The target was an HTH cro/C1-type domain-containing protein from Bacillota.

Target sequence: MKTITQELLDGLKNADDIKAFLDLHEQDFLSQSLIDYLNELMNEKNITVAQVAKNSGIGEYVYKIFNGERNAKRDTLVAISFGMHLTFEETQLLLRIAKFAILDSRDRRDGIIIYALTHGLSIFECDDLLNNDNLITLV

Starting antibody Fv, numbered sequentially along each chain: VH: EVQLVESGGGLVQPGGSLRLSCAASGYIKSYFYINWVRQAPGKGLEWMGWIYIGTGKTIYADSVKGRFTFSLDTSKSTAYLQMNSLRAEDTAVYYCARSTRIKGMDYWGQGTLVTVSS VL: DIQMTQSPSSLSASVGDRVTITCKASQNIDMGLAWYQQKPGKAPKALIYSASYLHSGVPYRFSGSGSGTDFTLTISSLQPEDFATYYCQQEFDNLLTFGQGTKVEIK

A model of the two together, with the target as the first chain:
Amino acid sequence: MKTITQELLDGLKNADDIKAFLDLHEQDFLSQSLIDYLNELMNEKNITVAQVAKNSGIGEYVYKIFNGERNAKRDTLVAISFGMHLTFEETQLLLRIAKFAILDSRDRRDGIIIYALTHGLSIFECDDLLNNDNLITLV
Amino acid sequence: EVQLVESGGGLVQPGGSLRLSCAASGYIKSYFYINWVRQAPGKGLEWMGWIYIGTGKTIYADSVKGRFTFSLDTSKSTAYLQMNSLRAEDTAVYYCARSTRIKGMDYWGQGTLVTVSS
Amino acid sequence: DIQMTQSPSSLSASVGDRVTITCKASQNIDMGLAWYQQKPGKAPKALIYSASYLHSGVPYRFSGSGSGTDFTLTISSLQPEDFATYYCQQEFDNLLTFGQGTKVEIK
């Protein structure tokens, strides 16, 4: 009896077309739990991928992350959190699912991000705060 | 493999009622939607609405709101379309289709014909 | 509601032709657009989501492009199995809407 990991490995070794294989096995990859959570959040927030792209400041890259084509960086997931109007708690779970360090209130940069999220600021307003404090912006 | 099978279509008189079924098998997650889409003979596709599998929340197109109801029986992996006060213009092939918010309607049933005629 | 208008309503083409179908949205929908293929007597088949992303198993001769209000489906070299009706559909709003369809017929 094979695990899903062993089945994916065997399939990868024998696949003739990597894009077709990746598309066929989309639900089997570990990024699928991130995609599952993003789908649940979009339904709860009543928002579409196109609306997230419009709100997050990272444009077309959102589509590549949501379809599983690209792995998001931590700051990109934080930008998506603003684009989806996520709570602090939803953002922390999103980061944890993606295996990134969650936002840490004892870190000055993360503290500003937490402040912006919890006060309903846009990502652009958050970046203004970061820039005024001479910290690297999200976008 | 995901499969959707519609059933329950047939001939019905104007003013009558009919319930369609959409039996789903394969990979189904709580964040999926079951959409109902109809197509009148010789016409294009008309989206009728969806039901969210996770909560049973529904959205209806204006053309069917008030007369049609979506429901789920998760124990049977089946979605239902209850059609009331049927009119001649409701004559169509009725499809169910699975979707997510990311990839749209990726799997469709083969459709079931509803004919509303005296 | 977001209205979707396809052009042309129909076209005739030969095997091997490059075919282009356009879809216009009544408002900015970013890249929230899908394309479907339907053959007579069959259910629709998903081709493209998010304007340009191919569904699994869709041949690479199909491509989608555009953003905002103007979108294009291209078949680079038409095959006998591609004679069908094509529909666009917006994925931006919670009330989904289809275009009226474009029929591709053999010349």
């Amino acid at each position: 009896m094979k695990t899903i990991t062993q089945e994916l490995l065997d399939g990868l070794k024998n696949a003739d077309d990597i894009k077709a294989f990746l598309d066929l096995h989309e639900q089997d990859f570990l990024s699928q739990s991130l995609i599952d959570y993003l789908n649940e959040l979009m339904n709860e927030k009543n928002i579409t991928v196109a609306q997230v792209a419009k709100n997050s400041g990272i444009g077309e890259y959102v589509y590549k992350i949501f379809n599983g084509e690209r792995n998001a960086k931590r700051d990109t997931l934080v930008a998506i959190s603003f684009g989806m109007h996520l709570t602090f708690e939803e953002t922390q779970l999103l980061l944890r699912i993606a295996k990134f360090a969650i936002l840490d209130s004892r870190d000055r940069r993360d503290g500003i991000i937490i402040y912006a999220l919890t006060h309903g600021l846009s990502i652009f307003e958050c970046d203004d705060l970061l820039n005024n404090d001479n910290l690297i912006t999200l976008v | 493999e995901v499969q959707l099978v519609e059933s329950g279509g047939g001939l019905v008189q104007p003013g009558g009622s009919l319930r369609l079924s959409c039996a789903a098998s394969g990979y189904i997650k709580s964040y999926f939607y079951i959409n109902w889409v109809r197509q009148a003979p010789g016409k294009g596709l008309e989206w009728m609405g969806w039901i969210y599998i996770g909560t049973g929340k529904t959205i209806y197109a204006d053309s069917v709101k008030g007369r049609f109801t979506f429901s789920l029986d998760t124990s049977k992996s089946t979605a239902y379309l209850q059609m009331n006060s049927l009119r001649a213009e409701d004559t169509a092939v009725y499809y169910c289709a699975r979707s997510t918010r990311i990839k749209g309607m990726d799997y469709w049933g083969q459709g079931t014909l509803v004919t509303v005629s005296s | 509601d977001i209205q979707m208008t396809q052009s042309p309503s129909s076209l005739s083409a030969s095997v091997g032709d490059r075919v282009t179908i356009t879809c216009k949205a009544s408002q900015n929908i970013d890249m929230g657009l899908a394309w479907y293929q339907q053959k007579p007597g069959k259910a629709p088949k998903a081709l493209i989501y998010s304007a340009s992303y191919l569904h699994s198993g869709v041949p690479y001769r199909f491509s989608g492009s555009g953003s905002g209000t103007d979108f294009t489906l291209t078949i680079s070299s038409l095959q006998p199995e591609d004679f069908a009706t094509y529909y666009c559909q917006q994925e931006f709003d919670n009330l989904l809407t289809f275009g009226q369809g474009t029929k591709v017929e053999i010349k």

All structures and binding outcomes here were computed, not measured.

## Mutant 1

Lysine in place of heavy-chain Arg101, asparagine in place of light-chain Ser50 and serine in place of light-chain Asn94 were together predicted to diminish binding. Arg101, in CDR-H3, had lain against target Met42, Asn46 and Ile47. Both it and Asn94 had hydrogen-bonded to Asn46, while Ser50 had touched target Tyr63. The mutant could not be placed reliably, leaving its contacts unknown, and the starting design remained the incumbent.

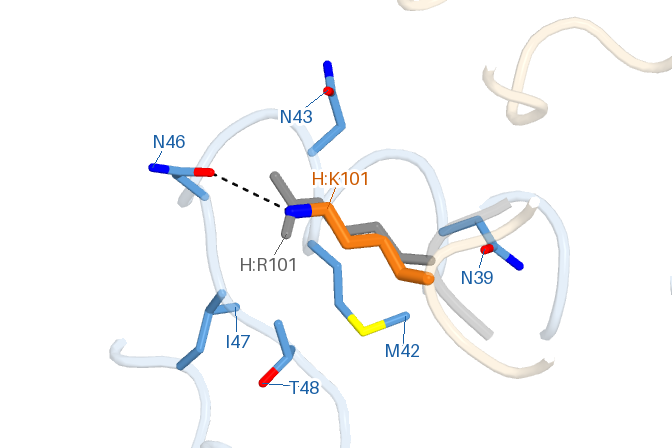
Lysine (orange) in place of heavy-chain Arg101 (gray), with target residues including Met42, Asn46 and Ile47 in blue. Here and below, any dashes link polar atoms that lie close in one sampled model; the text follows the consensus of the predictions, so the two can differ.

## Mutant 2

Aspartate in place of heavy-chain Thr100 was predicted to boost binding, and became part of the incumbent. Either side chain only grazed target Asn39, but the backbone of neighbouring Arg101 now hydrogen-bonded to that residue. The benefit may therefore have come indirectly, from how CDR-H3 sat.

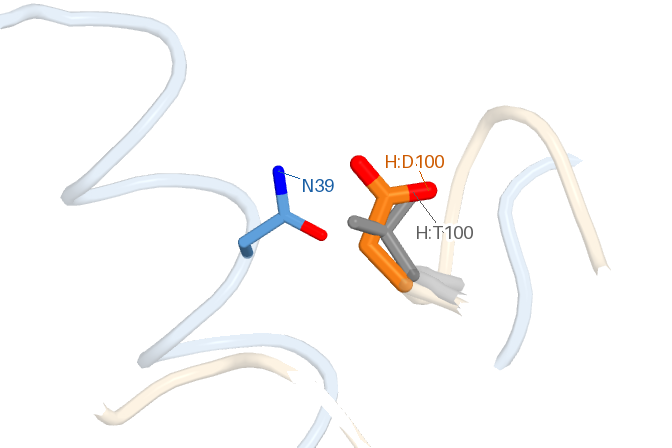
Aspartate in place of heavy-chain Thr100, beside target Asn39.

## Mutant 3

This mutant had asparagine in place of heavy-chain Tyr33, serine in place of light-chain Glu91 and tyrosine in place of light-chain Phe92. It was predicted to boost binding greatly and became the incumbent. Asn33 kept the hydrogen bond to target Asn43 without the ring's bulk, and position 91 still only skimmed target Thr48. Tyr92 retained its backbone bond to Thr48 and contact with target Ala50, but lost Gln51.

Elsewhere, heavy-chain Tyr31 reached target Glu40, and light-chain Tyr53 traded contact with target Tyr63 for a hydrogen bond to Glu69. No single mutation could be credited.

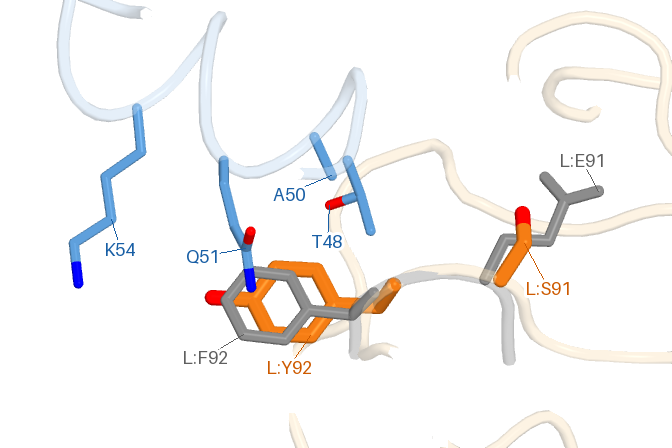
Tyrosine in place of light-chain Phe92 and serine in place of Glu91, near target Thr48, Ala50 and Gln51.

## Mutant 4

On the heavy chain, glycine in place of Asn33 and isoleucine in place of both Asp100 and Arg101 were predicted to diminish binding sharply. No dependable pose emerged. In the incumbent, Asn33 bonded to target Asn43, Asp100 now rested against Asn39, and Arg101 bonded to Asn39, Asn43, Asn46 and the Ile47 backbone. None of the new side chains could hydrogen-bond, a plausible handicap on this amide-rich patch.

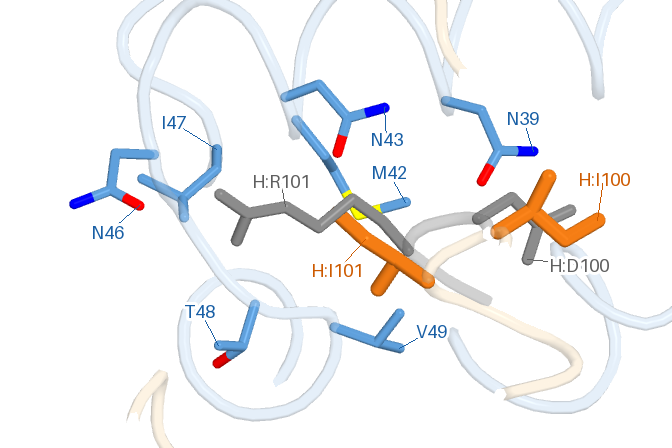
Isoleucine in place of heavy-chain Asp100 and Arg101, near target Asn39, Asn43 and Asn46.

## Mutant 5

Binding was predicted to diminish with isoleucine in place of heavy-chain Lys29. This CDR-H1 lysine had formed a salt bridge with target Asp36, whereas isoleucine made no lasting contact. Nearby Tyr31 also lost its hold on target Asp36 and Asn39, suggesting that the lysine helped seat the loop.

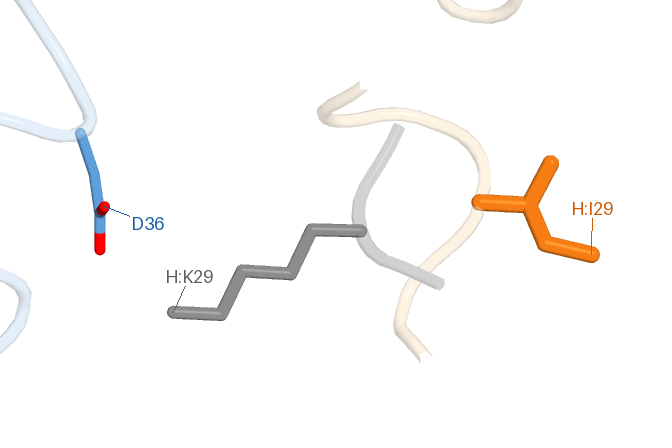
Isoleucine in place of heavy-chain Lys29, with target Asp36.

## Mutant 6

Glutamine in place of heavy-chain Tyr27, with tryptophan in place of light-chain Ile29, was predicted to diminish binding severely. Tyr27 had no persistent target contact, and Ile29 only brushed target Ala50, so their contacts did not explain the result. The mutant's pose was uncertain; disturbed loop shapes were one possibility.

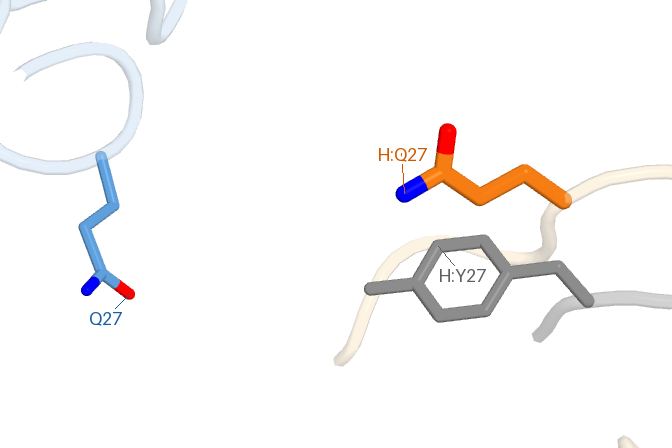
Glutamine in place of heavy-chain Tyr27, with target Gln27.

## Mutant 7

Glutamine in place of heavy-chain Arg101 and leucine in place of light-chain Tyr49 were predicted to diminish binding markedly. Gln101 kept the backbone bond to target Asn39 and still lay against Met42 and Asn43, but lost arginine's bonds to Asn43, Asn46 and Ile47, perhaps for lack of reach. Leu49, in the framework, gave up tyrosine's contact with target Asn67. The salt bridge from heavy-chain Lys29 also disappeared.

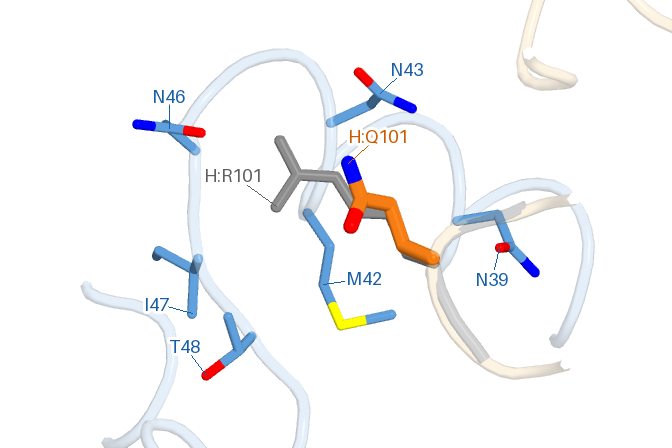
Glutamine in place of heavy-chain Arg101, near target Met42, Asn43 and Asn46.

## Mutant 8

Leucine in place of light-chain Ile29 left predicted binding essentially unchanged. Both isomers made only glancing contact with target Ala50. Light-chain Ser50 and Tyr53 regained contact with target Tyr63, without evident benefit, and the incumbent stayed.

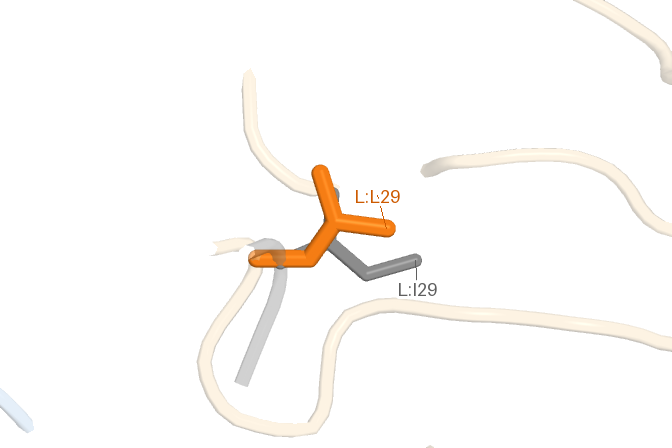
Leucine in place of light-chain Ile29, with no target residue close enough to draw.

## Mutant 9

With glutamine in place of heavy-chain Tyr31, predicted binding held about level. Glutamine preserved the hydrogen bond to target Asp36, the contact with Asn39 and the backbone bond to Asn43, so the ring appeared dispensable. Contact with target Glu40 and the Lys29 salt bridge were lost, perhaps offset by a new bond from heavy-chain Ser30 to Glu40. The mutation was not carried forward.

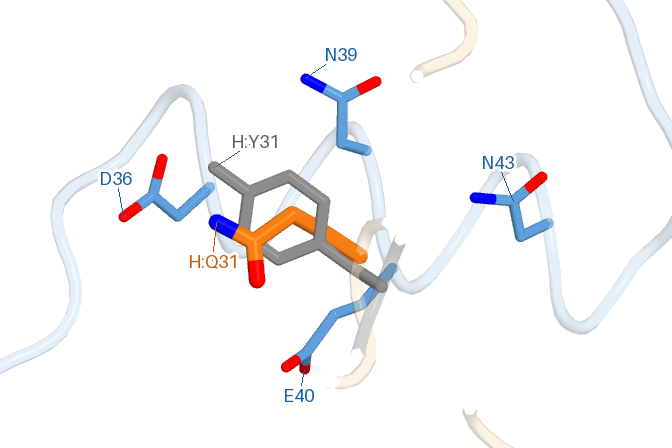
Glutamine in place of heavy-chain Tyr31, near target Asp36, Asn39, Glu40 and Asn43.

## Mutant 10

Histidine in place of heavy-chain Ile102, paired with glutamate in place of light-chain Tyr53, was predicted to diminish binding greatly. Isoleucine had nestled against target Asn39, Met42 and Phe66. Histidine kept Phe66 but shifted toward Val49 and Asn67, and neighbouring Arg101 lost its bonds to target Asn39 and Ile47. Glu53 bonded to target Asn67 but put a negative charge beside Glu69, formerly tyrosine's hydrogen-bond partner. Poorer hydrophobic fit and charge repulsion could each have contributed.

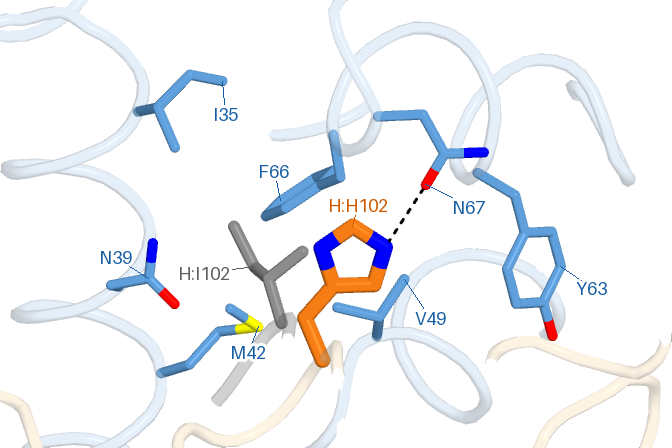
Histidine in place of heavy-chain Ile102, near target Met42, Val49, Phe66 and Asn67.

## Mutant 11

Threonine in place of both heavy-chain Arg101 and light-chain Tyr49 was predicted to diminish binding. Thr101 bonded to target Asn39 and touched Met42, but no longer engaged Asn43, Asn46 or Ile47. Thr49 scarcely met target Asn67, although light-chain Ser50 gained a bond there. Both replacements seemed too short to cover the original surface.

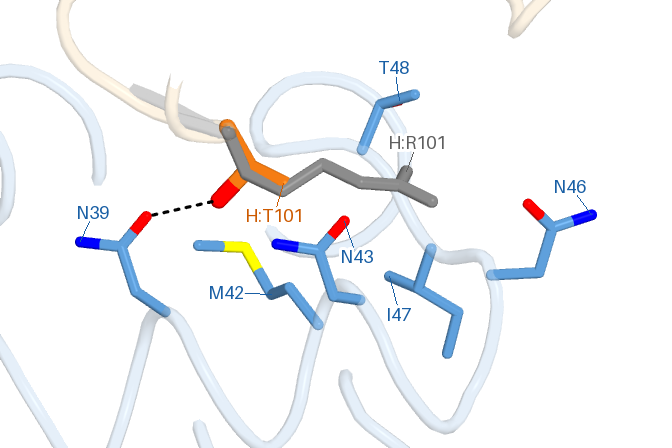
Threonine in place of heavy-chain Arg101, near target Asn39, Met42 and Asn43.

## Mutant 12

Glutamate in place of heavy-chain Tyr27, tryptophan in place of light-chain Met31 and leucine in place of light-chain Tyr49 were predicted to diminish binding substantially. Position 27 stayed out of steady contact. Trp31 still lay against target Glu60 and Tyr63, but methionine's backbone bond to Tyr63 vanished, as did the contacts of adjacent Asp30 with that residue. The bulky indole may have displaced CDR-L1. Leu49 also largely lost target Asn67.

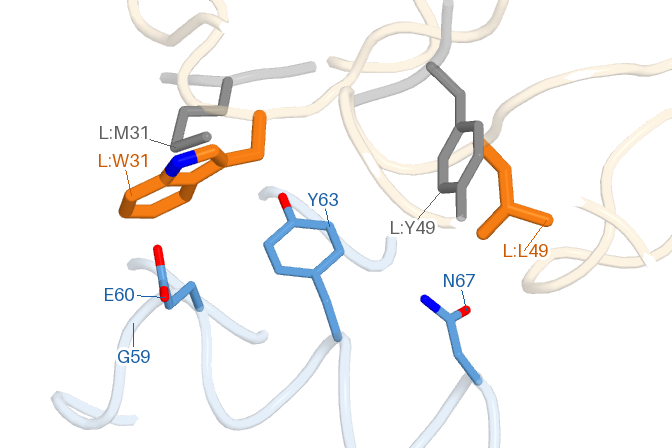
Tryptophan in place of light-chain Met31 and leucine in place of Tyr49, near target Glu60, Tyr63 and Asn67.

## Mutant 13

A heavy chain with tryptophan in place of Tyr27 and serine in place of Arg101 was predicted to diminish binding. Neither aromatic at position 27 engaged the target consistently. Ser101 retained bonds to target Asn39 and Asn43 and contact with Met42, but lost Asn46 and Ile47. That shortened reach was the likelier cause, though it was not tested alone.

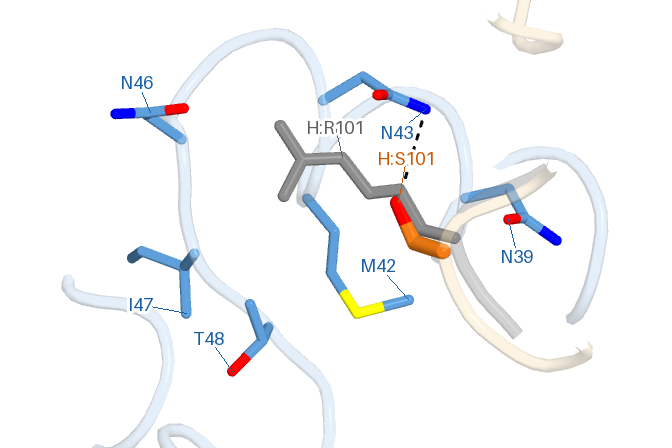
Serine in place of heavy-chain Arg101, near target Asn39, Asn43, Asn46 and Ile47.

## Mutant 14

Alanine in place of light-chain Ser91 made no appreciable difference to predicted binding. Both residues hardly met target Thr48, so the hydroxyl appeared unimportant. Neighbouring Tyr92 recovered its contacts with target Gln51, but the incumbent kept serine.

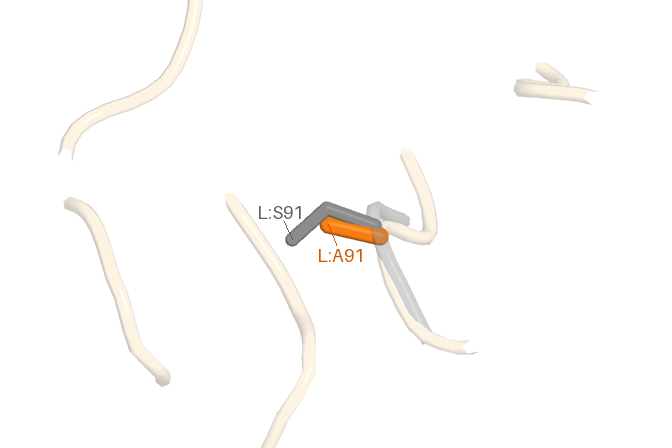
Alanine in place of light-chain Ser91, with no target residue near enough to show.

## Mutant 15

On the light chain, tyrosine in place of Asp30 and aspartate in place of Ser91 were predicted to boost binding, making this the incumbent. Asp30 had touched and hydrogen-bonded to target Tyr63. Tyr30 gave up that bond but spread across target Ala50, Ala53, Lys54, Glu60 and Tyr63, whose methyl groups, aliphatic stretches and ring suit an aromatic partner.

The backbone of light-chain Gly32 now bonded to Tyr63, and heavy-chain Lys57 bonded to the target Glu44 backbone. Asp91 remained marginal to target Thr48, so Tyr30 was the more plausible contributor, although the two were not separated.

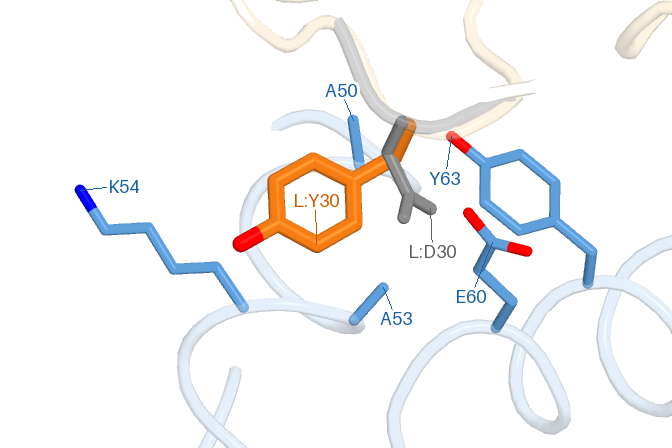
Tyrosine in place of light-chain Asp30, with the old binder laid onto the new pose, near target Ala50, Ala53, Lys54, Glu60 and Tyr63.

## Mutant 16

Arginine in place of heavy-chain Lys57, proline in place of heavy-chain Arg101 and lysine in place of light-chain Ser52 were predicted to diminish binding steeply. Arg57 moved the backbone-directed bond from target Glu44 to Asn43, and Lys52 formed a salt bridge with target Glu60 where serine had no steady partner. Pro101 touched target Asn39 and Met42 but, lacking both a backbone NH and a polar side chain, made none of arginine's hydrogen bonds. That loss probably outweighed the gains.

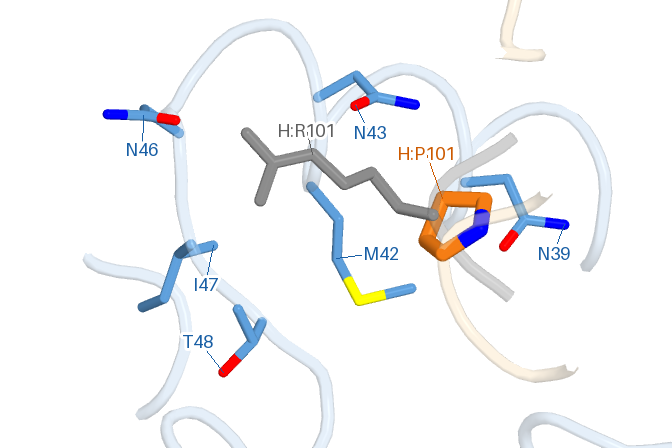
Proline in place of heavy-chain Arg101, near target Asn39, Met42, Asn43 and Asn46.

## Final design

Mutant 15 was the best overall, with a confidently modelled interface and far stronger predicted binding than the start. It carried heavy-chain Asn33 and Asp100 and light-chain Tyr30, Asp91 and Tyr92.

Final sequence: VH: EVQLVESGGGLVQPGGSLRLSCAASGYIKSYFNINWVRQAPGKGLEWMGWIYIGTGKTIYADSVKGRFTFSLDTSKSTAYLQMNSLRAEDTAVYYCARSDRIKGMDYWGQGTLVTVSS VL: DIQMTQSPSSLSASVGDRVTITCKASQNIYMGLAWYQQKPGKAPKALIYSASYLHSGVPYRFSGSGSGTDFTLTISSLQPEDFATYYCQQDYDNLLTFGQGTKVEIK

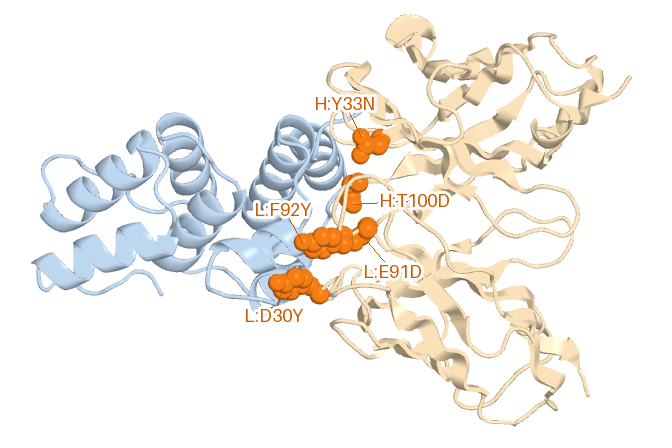
The final complex, with the target pale blue, the binder pale orange and side chains that differ from the start as orange spheres.

## What the target wanted

On the heavy chain, the predictions favored a long hydrogen-bond donor at 101, spanning target Asn39, Asn43, Asn46 and Ile47. Every mutant lacking that arginine fared worse, though each carried other mutations. They also favored aspartate over threonine at 100 and a positive charge at 29, facing target Asp36. Hydrophobic Ile102 covered target Met42 and Phe66, Asn33 sufficed for Asn43, and position 31 accepted either tyrosine or glutamine as a partner for Asp36.

On the light chain, the favored design placed an aromatic ring at 30 and flexible methionine at 31 around target Tyr63. Tyrosines at 49 and 53 met target Asn67 and Glu69, while Tyr92 and Asn94 held the stretch from Asn46 to Gln51. Position 91 appeared permissive, and 29 accepted leucine.

The predictions argued against shortening heavy-chain Arg101 or removing the charge of Lys29. Less certainly, because the mutations came in combination, they disfavored replacing heavy-chain Tyr27 or Ile102, putting tryptophan at light-chain 29 or 31, shrinking light-chain Tyr49, and setting an acid beside target Glu69.